Designing a minibinder against the LexA repressor

The target is LexA from a Chlamydiia bacterium, possibly a single domain of it. LexA proteins are known as repressors of the bacterial DNA damage response.

Target sequence: MHGLTQKQRTLLDFIKQCDAMPSYRTIQRKFAYASVSTVAGHIAALKKKGYLPLPKTEDGACSVPIIGVFAEGKPLELNVRSTSVVWTAKRRETLYALHVQSAQEHILEGDILVIATSTEPCDQMLCLVEIDGNAHLRRTALEGPYIRLVALSGEEQIVAKDDIIIRAHILEIIRRL

The starting design is a helical minibinder of 63 residues: SDDAFIARFIPQHPSLMPGVEDPAEELRRLLAEIRARFGPVSPEQIPPRSLARLFRRAAAARR

Here is the predicted structure of the unmutated complex.
Amino acid sequence: MHGLTQKQRTLLDFIKQCDAMPSYRTIQRKFAYASVSTVAGHIAALKKKGYLPLPKTEDGACSVPIIGVFAEGKPLELNVRSTSVVWTAKRRETLYALHVQSAQEHILEGDILVIATSTEPCDQMLCLVEIDGNAHLRRTALEGPYIRLVALSGEEQIVAKDDIIIRAHILEIIRRL
Amino acid sequence: SDDAFIARFIPQHPSLMPGVEDPAEELRRLLAEIRARFGPVSPEQIPPRSLARLFRRAAAARR
Repeated sequence: MHGLTQKQRTLLDFIKQCDAMPSYRTIQRKFAYASVSTVAGHIAALKKKGYLPLPKTEDGACSVPIIGVFAEGKPLELNVRSTSVVWTAKRRETLYALHVQSAQEHILEGDILVIATSTEPCDQMLCLVEIDGNAHLRRTALEGPYIRLVALSGEEQIVAKDDIIIRAHILEIIRRL
Repeated sequence: SDDAFIARFIPQHPSLMPGVEDPAEELRRLLAEIRARFGPVSPEQIPPRSLARLFRRAAAARR
């Protein structure tokens, strides 16, 4: 972010992860500034340089926090130190995002997975599942004590339903060039 | 084939066999149940840990 101080960059990253513009008092408390006038100065600098307001339509989009990293066959890494968000269509459910760290079929390193937490099987969309502590993308179909898993490659497996944990449904894959 | 797969599976899981009258028949029954629900399924499409868990559950239910 050219032309910003470190404090201003940190503030901008925080604002990007908020659903709405936080109050100056909220910013003051978050960053332990001595006064709200210091916050006002930083906000004015961000506006003057064209970084605020953030590009958003109130009815057509929302910001979704990137909360972790996904790599097929590795443990899911949550609560990484990231202030980044992505924008997606406004939805009713609470949404999160994961950064893809390894390529797999048509999903590339650097892609962003927009997810909704769910424990429900679904064979019409990809699910984020855990098997032996490792994260995977699979379509899932529950039948009695069994689940059919379908990988992106089309490979199928049948497992005991107790051998997996369904964590989320994948709603979108976002690729930024 | 099913017979070849079963012949390999049983010796690899000796801890599951005590108290089971006919382990090979139990596995055939389990595979048939899976196929009734999911259609054609090769036994290799079932991870060994999952099959062992399913076998243990099925064997316990028959006691």

The site centres on target residues A141 to R148 and E156 to D163, which lie mostly in strands. Here the target offers aromatic Y146 and nonpolar I158, V159 and A160, along with charged side chains, including D132 in a loop.

All structures and outcomes come from computation rather than experiment. Each mutant is compared with the parent sequence, meaning the best design so far.

1. What does F38Y, in binder helix 2, do? Result: the mutant underperforms the parent sequence by far in silico. Binder F38 rests against target E143, Y146, R148 and I158, and makes a backbone hydrogen bond with R148. Tyrosine yields no reliable model of the complex, perhaps because its hydroxyl lacks room or a partner.

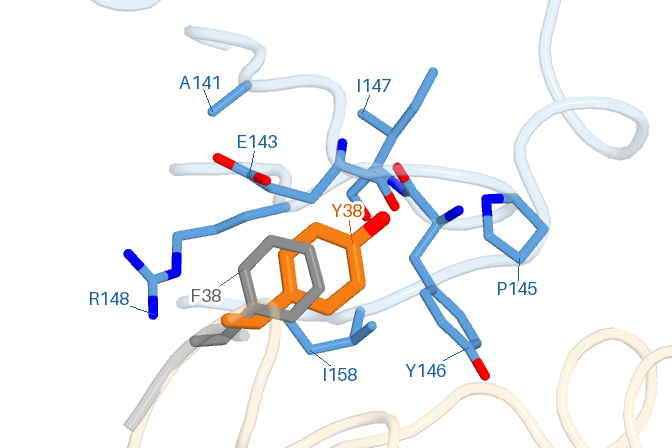
F38Y overlaid on the parent's pose near target Y146, R148 and I158, with the old side chain gray, the new one orange and target residues blue. These views use one predicted model apiece and draw its polar contacts as dashes; the discussion ignores those that don't recur across predictions.

2. What happens when P11A, P18R and P48E replace binder prolines together? Result: the mutant roughly matches the parent sequence in silico and is not kept. These positions, in helix 1, a loop and helix 3 respectively, make no lasting target contact before or after.

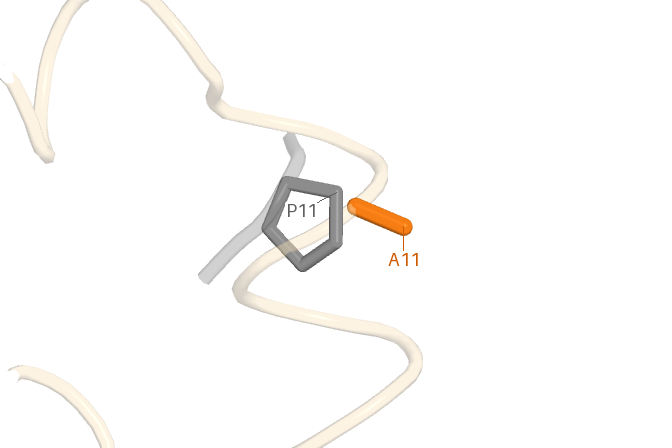
P11A, with no target residue close enough to draw.

3. How does the binder fare with F38Q? Result: it underperforms heavily in silico. A flexible, polar amide replaces the ring that lies against target Y146 and I158, and the binder can no longer be placed with confidence. Lost nonpolar packing is a likely cause.

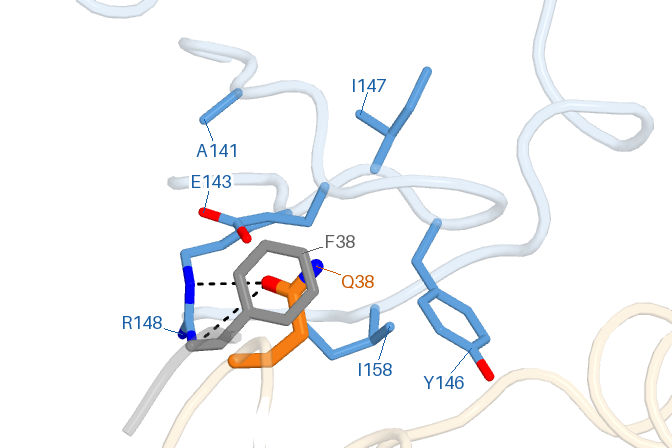
F38Q beside target E143, Y146, R148 and I158.

4. What comes of putting an acid in binder helix 2 with L30E? Result: this mutant outperforms in silico and becomes the parent sequence. Leucine only packs against target Y146, whereas glutamate keeps that packing and adds a hydrogen bond to it. The carboxylate suits a tyrosine hydroxyl, which plausibly explains the gain. Binder R53 also picks up contact with target D162.

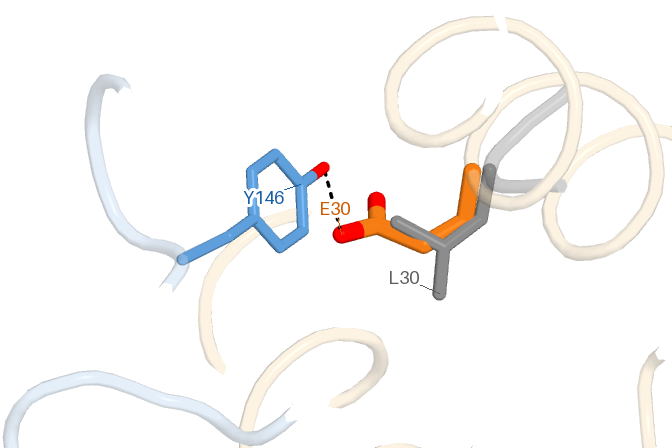
L30E beside target Y146.

5. How do R37Y and F38H in helix 2 combine with S50N in helix 3? Result: in silico, the mutant greatly underperforms. In the parent sequence, binder R37 and F38 both lie against target E143 and Y146, while binder S50 hydrogen-bonds to target D163 and the A160 backbone. The mutant has no dependable docked structure, and this comparison cannot apportion blame among its edits.

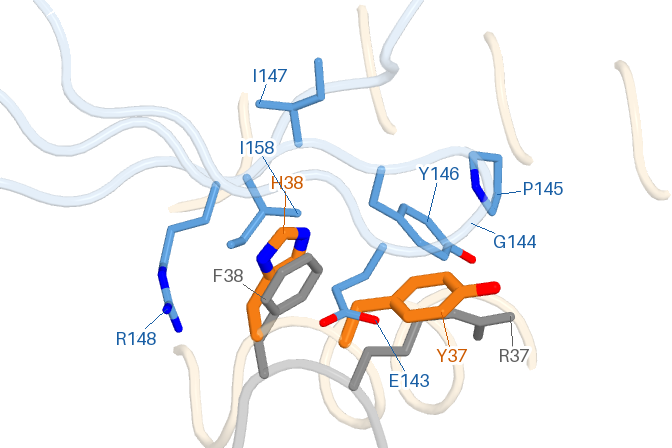
F38H and R37Y overlaid on the parent's pose, near target E143, Y146 and R148.

6. What is the effect of R57Y in binder helix 3? Result: the mutant underperforms in silico. Binder R57, salt-bridged to target D162 in the starting design, only grazes P145 and D162 in the current parent sequence. Tyrosine gains a hydrogen bond to D162, and binder S50 settles against target A160, so the contacts do not explain the decline. Losing a positive charge near acidic residues may matter.

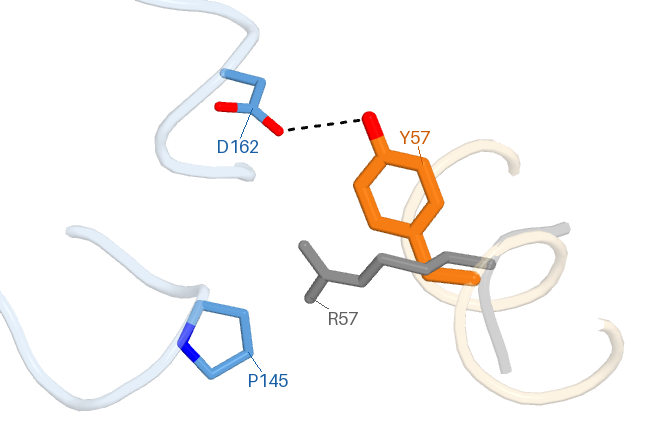
R57Y beside target P145 and D162.

7. What if binder position 38 becomes smaller but stays nonpolar, with F38V? Result: the design underperforms by a wide margin in silico. Its position on the target becomes uncertain. Valine is probably too short to span target E143, Y146, R148 and I158 as phenylalanine does, suggesting that hydrophobicity alone is insufficient.

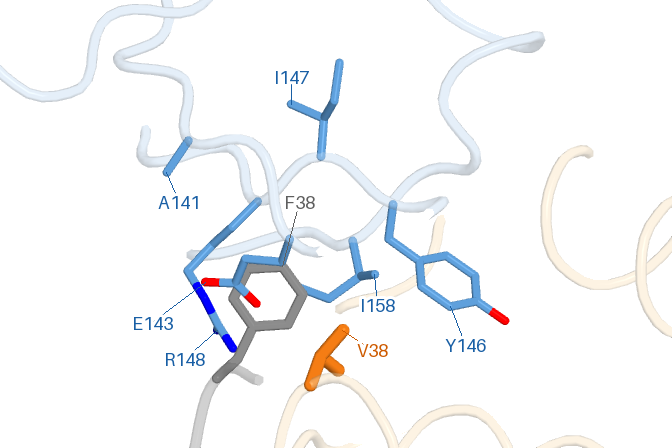
F38V among target E143, Y146, R148 and I158.

8. What does the loop edit P18R do alone? Result: it performs about level with the parent sequence in silico and is not carried forward. Neither residue steadily engages the target. Binder S50 gains packing against target A160, without evident benefit.

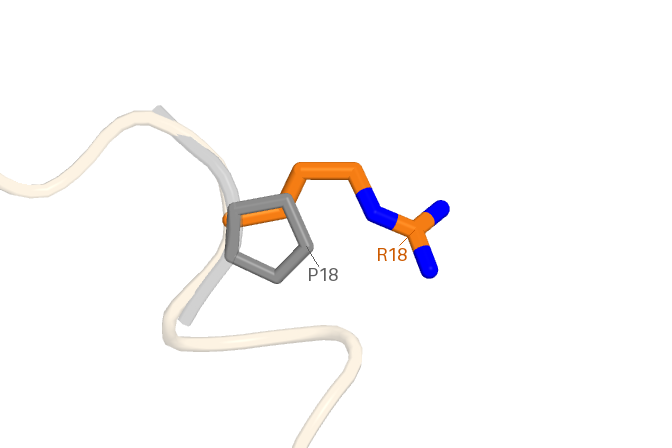
P18R, with no target residue within drawing range.

9. How does I34L, a swap between isomers in binder helix 2, turn out? Result: the mutant sharply underperforms in silico. Binder I34 nestles against target Y146 and I158, but leucine gives no trustworthy bound arrangement. Since the side chains are equal in size, the position of the branch probably matters.

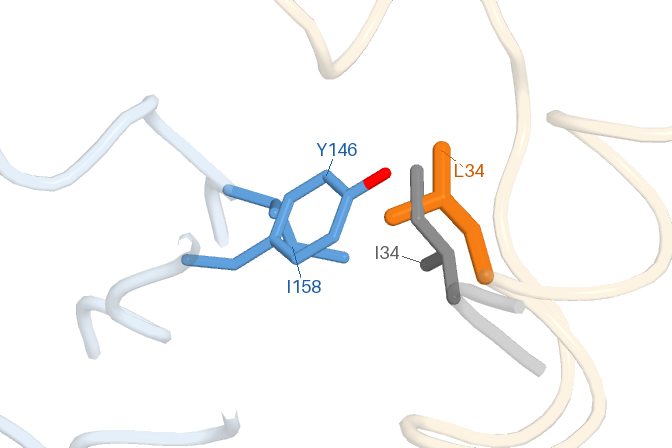
I34L beside target Y146 and I158.

10. What follows from S50N by itself? Result: in silico it underperforms severely. Binder S50 touches target V159 and hydrogen-bonds to D163 and the A160 backbone. With asparagine, the complex cannot be modelled reliably. The amide can also form hydrogen bonds, but may be too large to sit so near the target backbone.

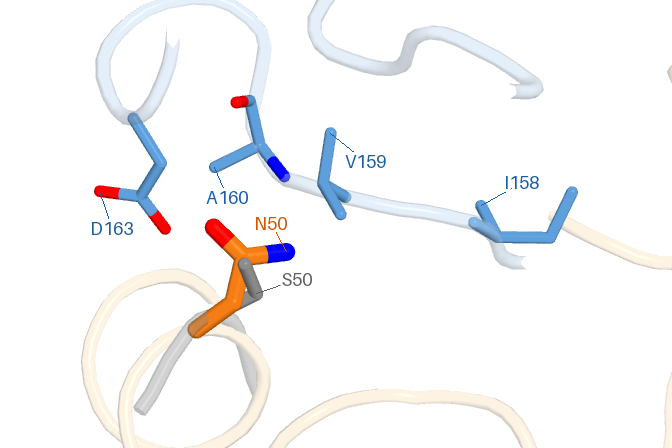
S50N overlaid on the parent's pose, near target V159, A160 and D163.

11. What happens when P11A in helix 1 joins P48D and R49K in helix 3? Result: the combination outperforms in silico, and all three edits enter the parent sequence. Binder K49 retains arginine's salt bridge to target D132, while positions 11 and 48 still lack steady target contact. Binder S50 gains packing against target A160, but it also does so in mutants 6 and 8, which do not improve. The contacts leave the gain unexplained, and no single edit can take credit.

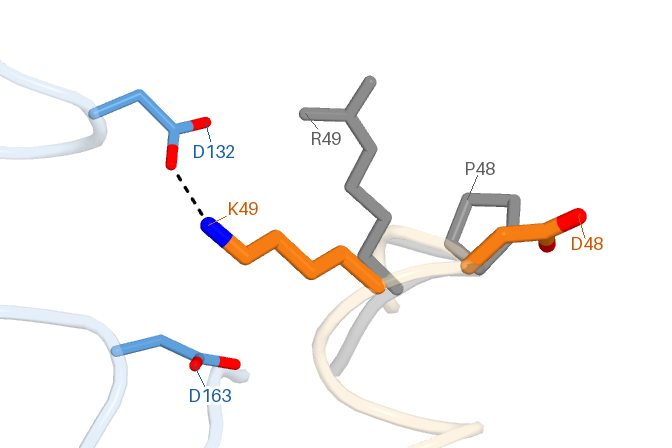
R49K and P48D with target D132 and D163.

12. How does reverting with E30L play out alongside the loop edits V41I and P47S? Result: this mutant strongly underperforms in silico. Binder position 30 loses both its hydrogen bond and its packing with target Y146, and I41 merely brushes target I158, against which valine packs. Binder S47 keeps proline's contact with target V159 and adds a backbone-to-backbone hydrogen bond with I158. Elsewhere, binder R53 and L54 lose packing against target D162 and A160, respectively. Together, the losses seem to outweigh the new bond.

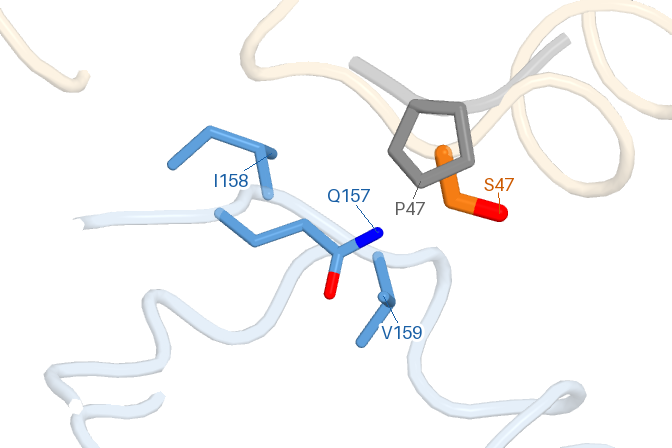
P47S beside target Q157, I158 and V159.

13. What does A59V do in binder helix 3? Result: performance is essentially unchanged in silico, and alanine stays. Neither side chain holds a contact with the target, so the added bulk probably has little to act on.

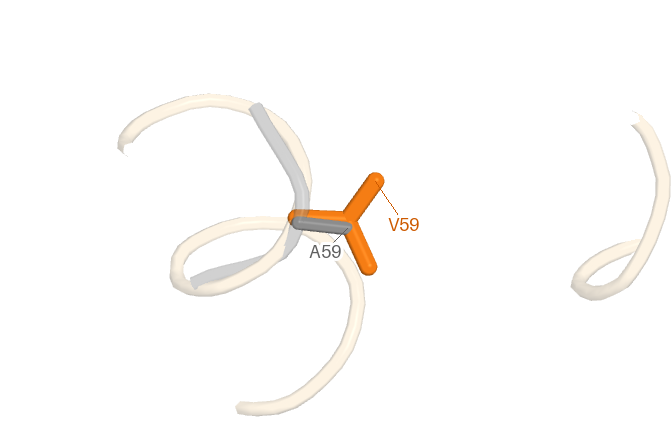
A59V, with no target residue near enough to show.

14. What if E30I, K49N and R57V remove binder charges together? Result: the mutant underperforms drastically in silico. Binder I30 loses the hydrogen bond to target Y146 and scarcely reaches it. N49 trades the salt bridge with target D132 for glancing contact with D132 and D163, and V57 loses a faint touch on target P145. Binder S50 also stops packing against target A160. Binder E33 gains a hydrogen bond to Y146 and binder P47 meets target Q157, but these apparently cannot compensate.

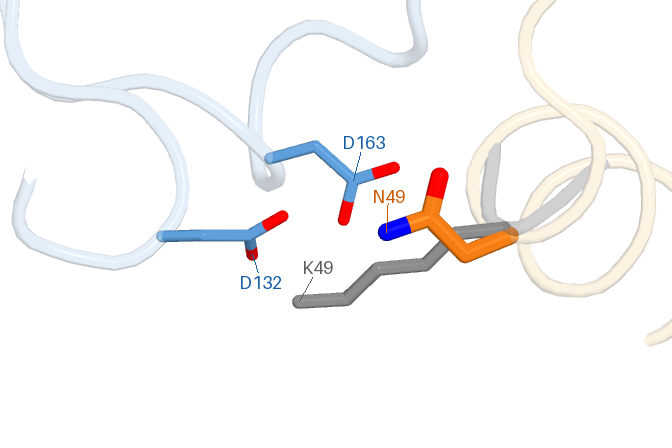
K49N near target D132 and D163.

15. How does the design respond to E33Y, which adds a ring to helix 2? Result: it underperforms the parent sequence by far in silico. Binder E33 leans on target Y146, and tyrosine reaches P145 as well. Binder F38 and K49 gain contact with target I147 and D163, respectively, but binder R37 loses its packing against Y146. The ring may displace R37, though the contacts alone hardly explain so large a drop.

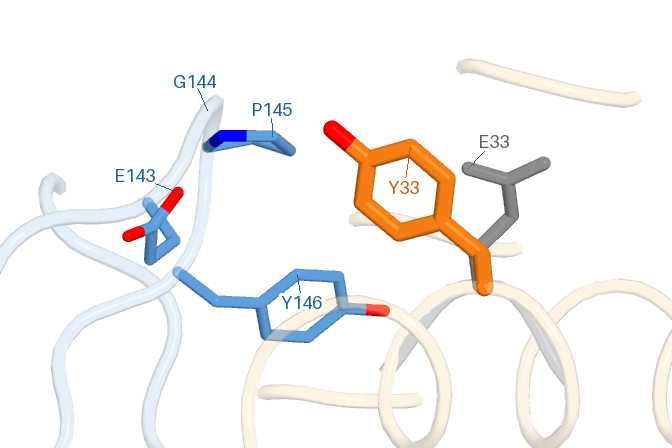
E33Y beside target E143, P145 and Y146.

16. What does S50N do now that the binder carries A11, D48 and K49? Result: again the mutant greatly underperforms in silico. Serine fits against target V159 and A160 and hydrogen-bonds to D163 and the A160 backbone, whereas asparagine leaves the binder's placement unresolved. The changed neighbours apparently make it no easier to accommodate.

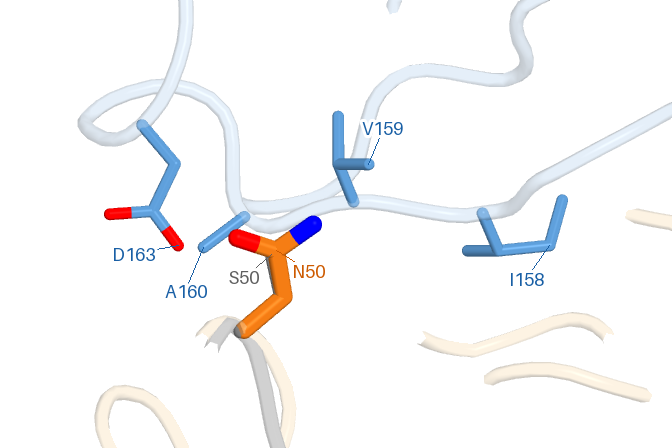
S50N laid onto the parent's pose beside target I158, V159, A160 and D163.

The best design is mutant 11, which carries P11A, L30E, P48D and R49K relative to the start. It far outperforms the starting design in silico, and its interface is predicted with confidence.

Final sequence: SDDAFIARFIAQHPSLMPGVEDPAEELRRELAEIRARFGPVSPEQIPDKSLARLFRRAAAARR

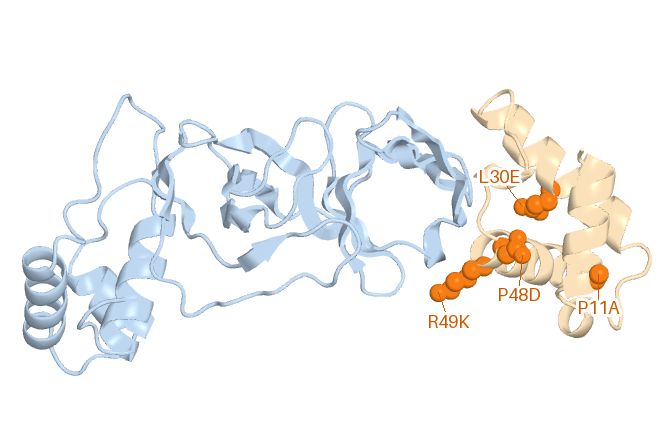
The final complex, with the target pale blue, the binder pale orange and side chains that differ from the start as orange spheres.

The predictions favor a binder that covers target Y146 and I158 with closely fitting nonpolar side chains: isoleucine at 34 and phenylalanine at 38. Around these, they favor glutamate at 30 to hydrogen-bond with Y146, with binder E33 and R37 packed against the same tyrosine. In the modelled binder loop, V41 and P47 cover target I158 and V159, while Q45 hydrogen-bonds to that strand's backbone, although none of these is tested alone.

In helix 3, the predictions favor a small serine at 50, hydrogen-bonded to target A160 and D163, and positive side chains facing the target's acids. Binder K49 pairs with D132 and R53 with D163, and arginine is preferred to tyrosine at 57. Binder L54 adds packing against target P145, Y146 and A160.

The predictions disfavor a smaller or more polar residue at binder position 38, leucine at 34, asparagine at 50, tyrosine at 33, and combinations that give up the hydrogen bond from E30. In these models, an added contact is no assurance of a better design, especially when existing ones are lost.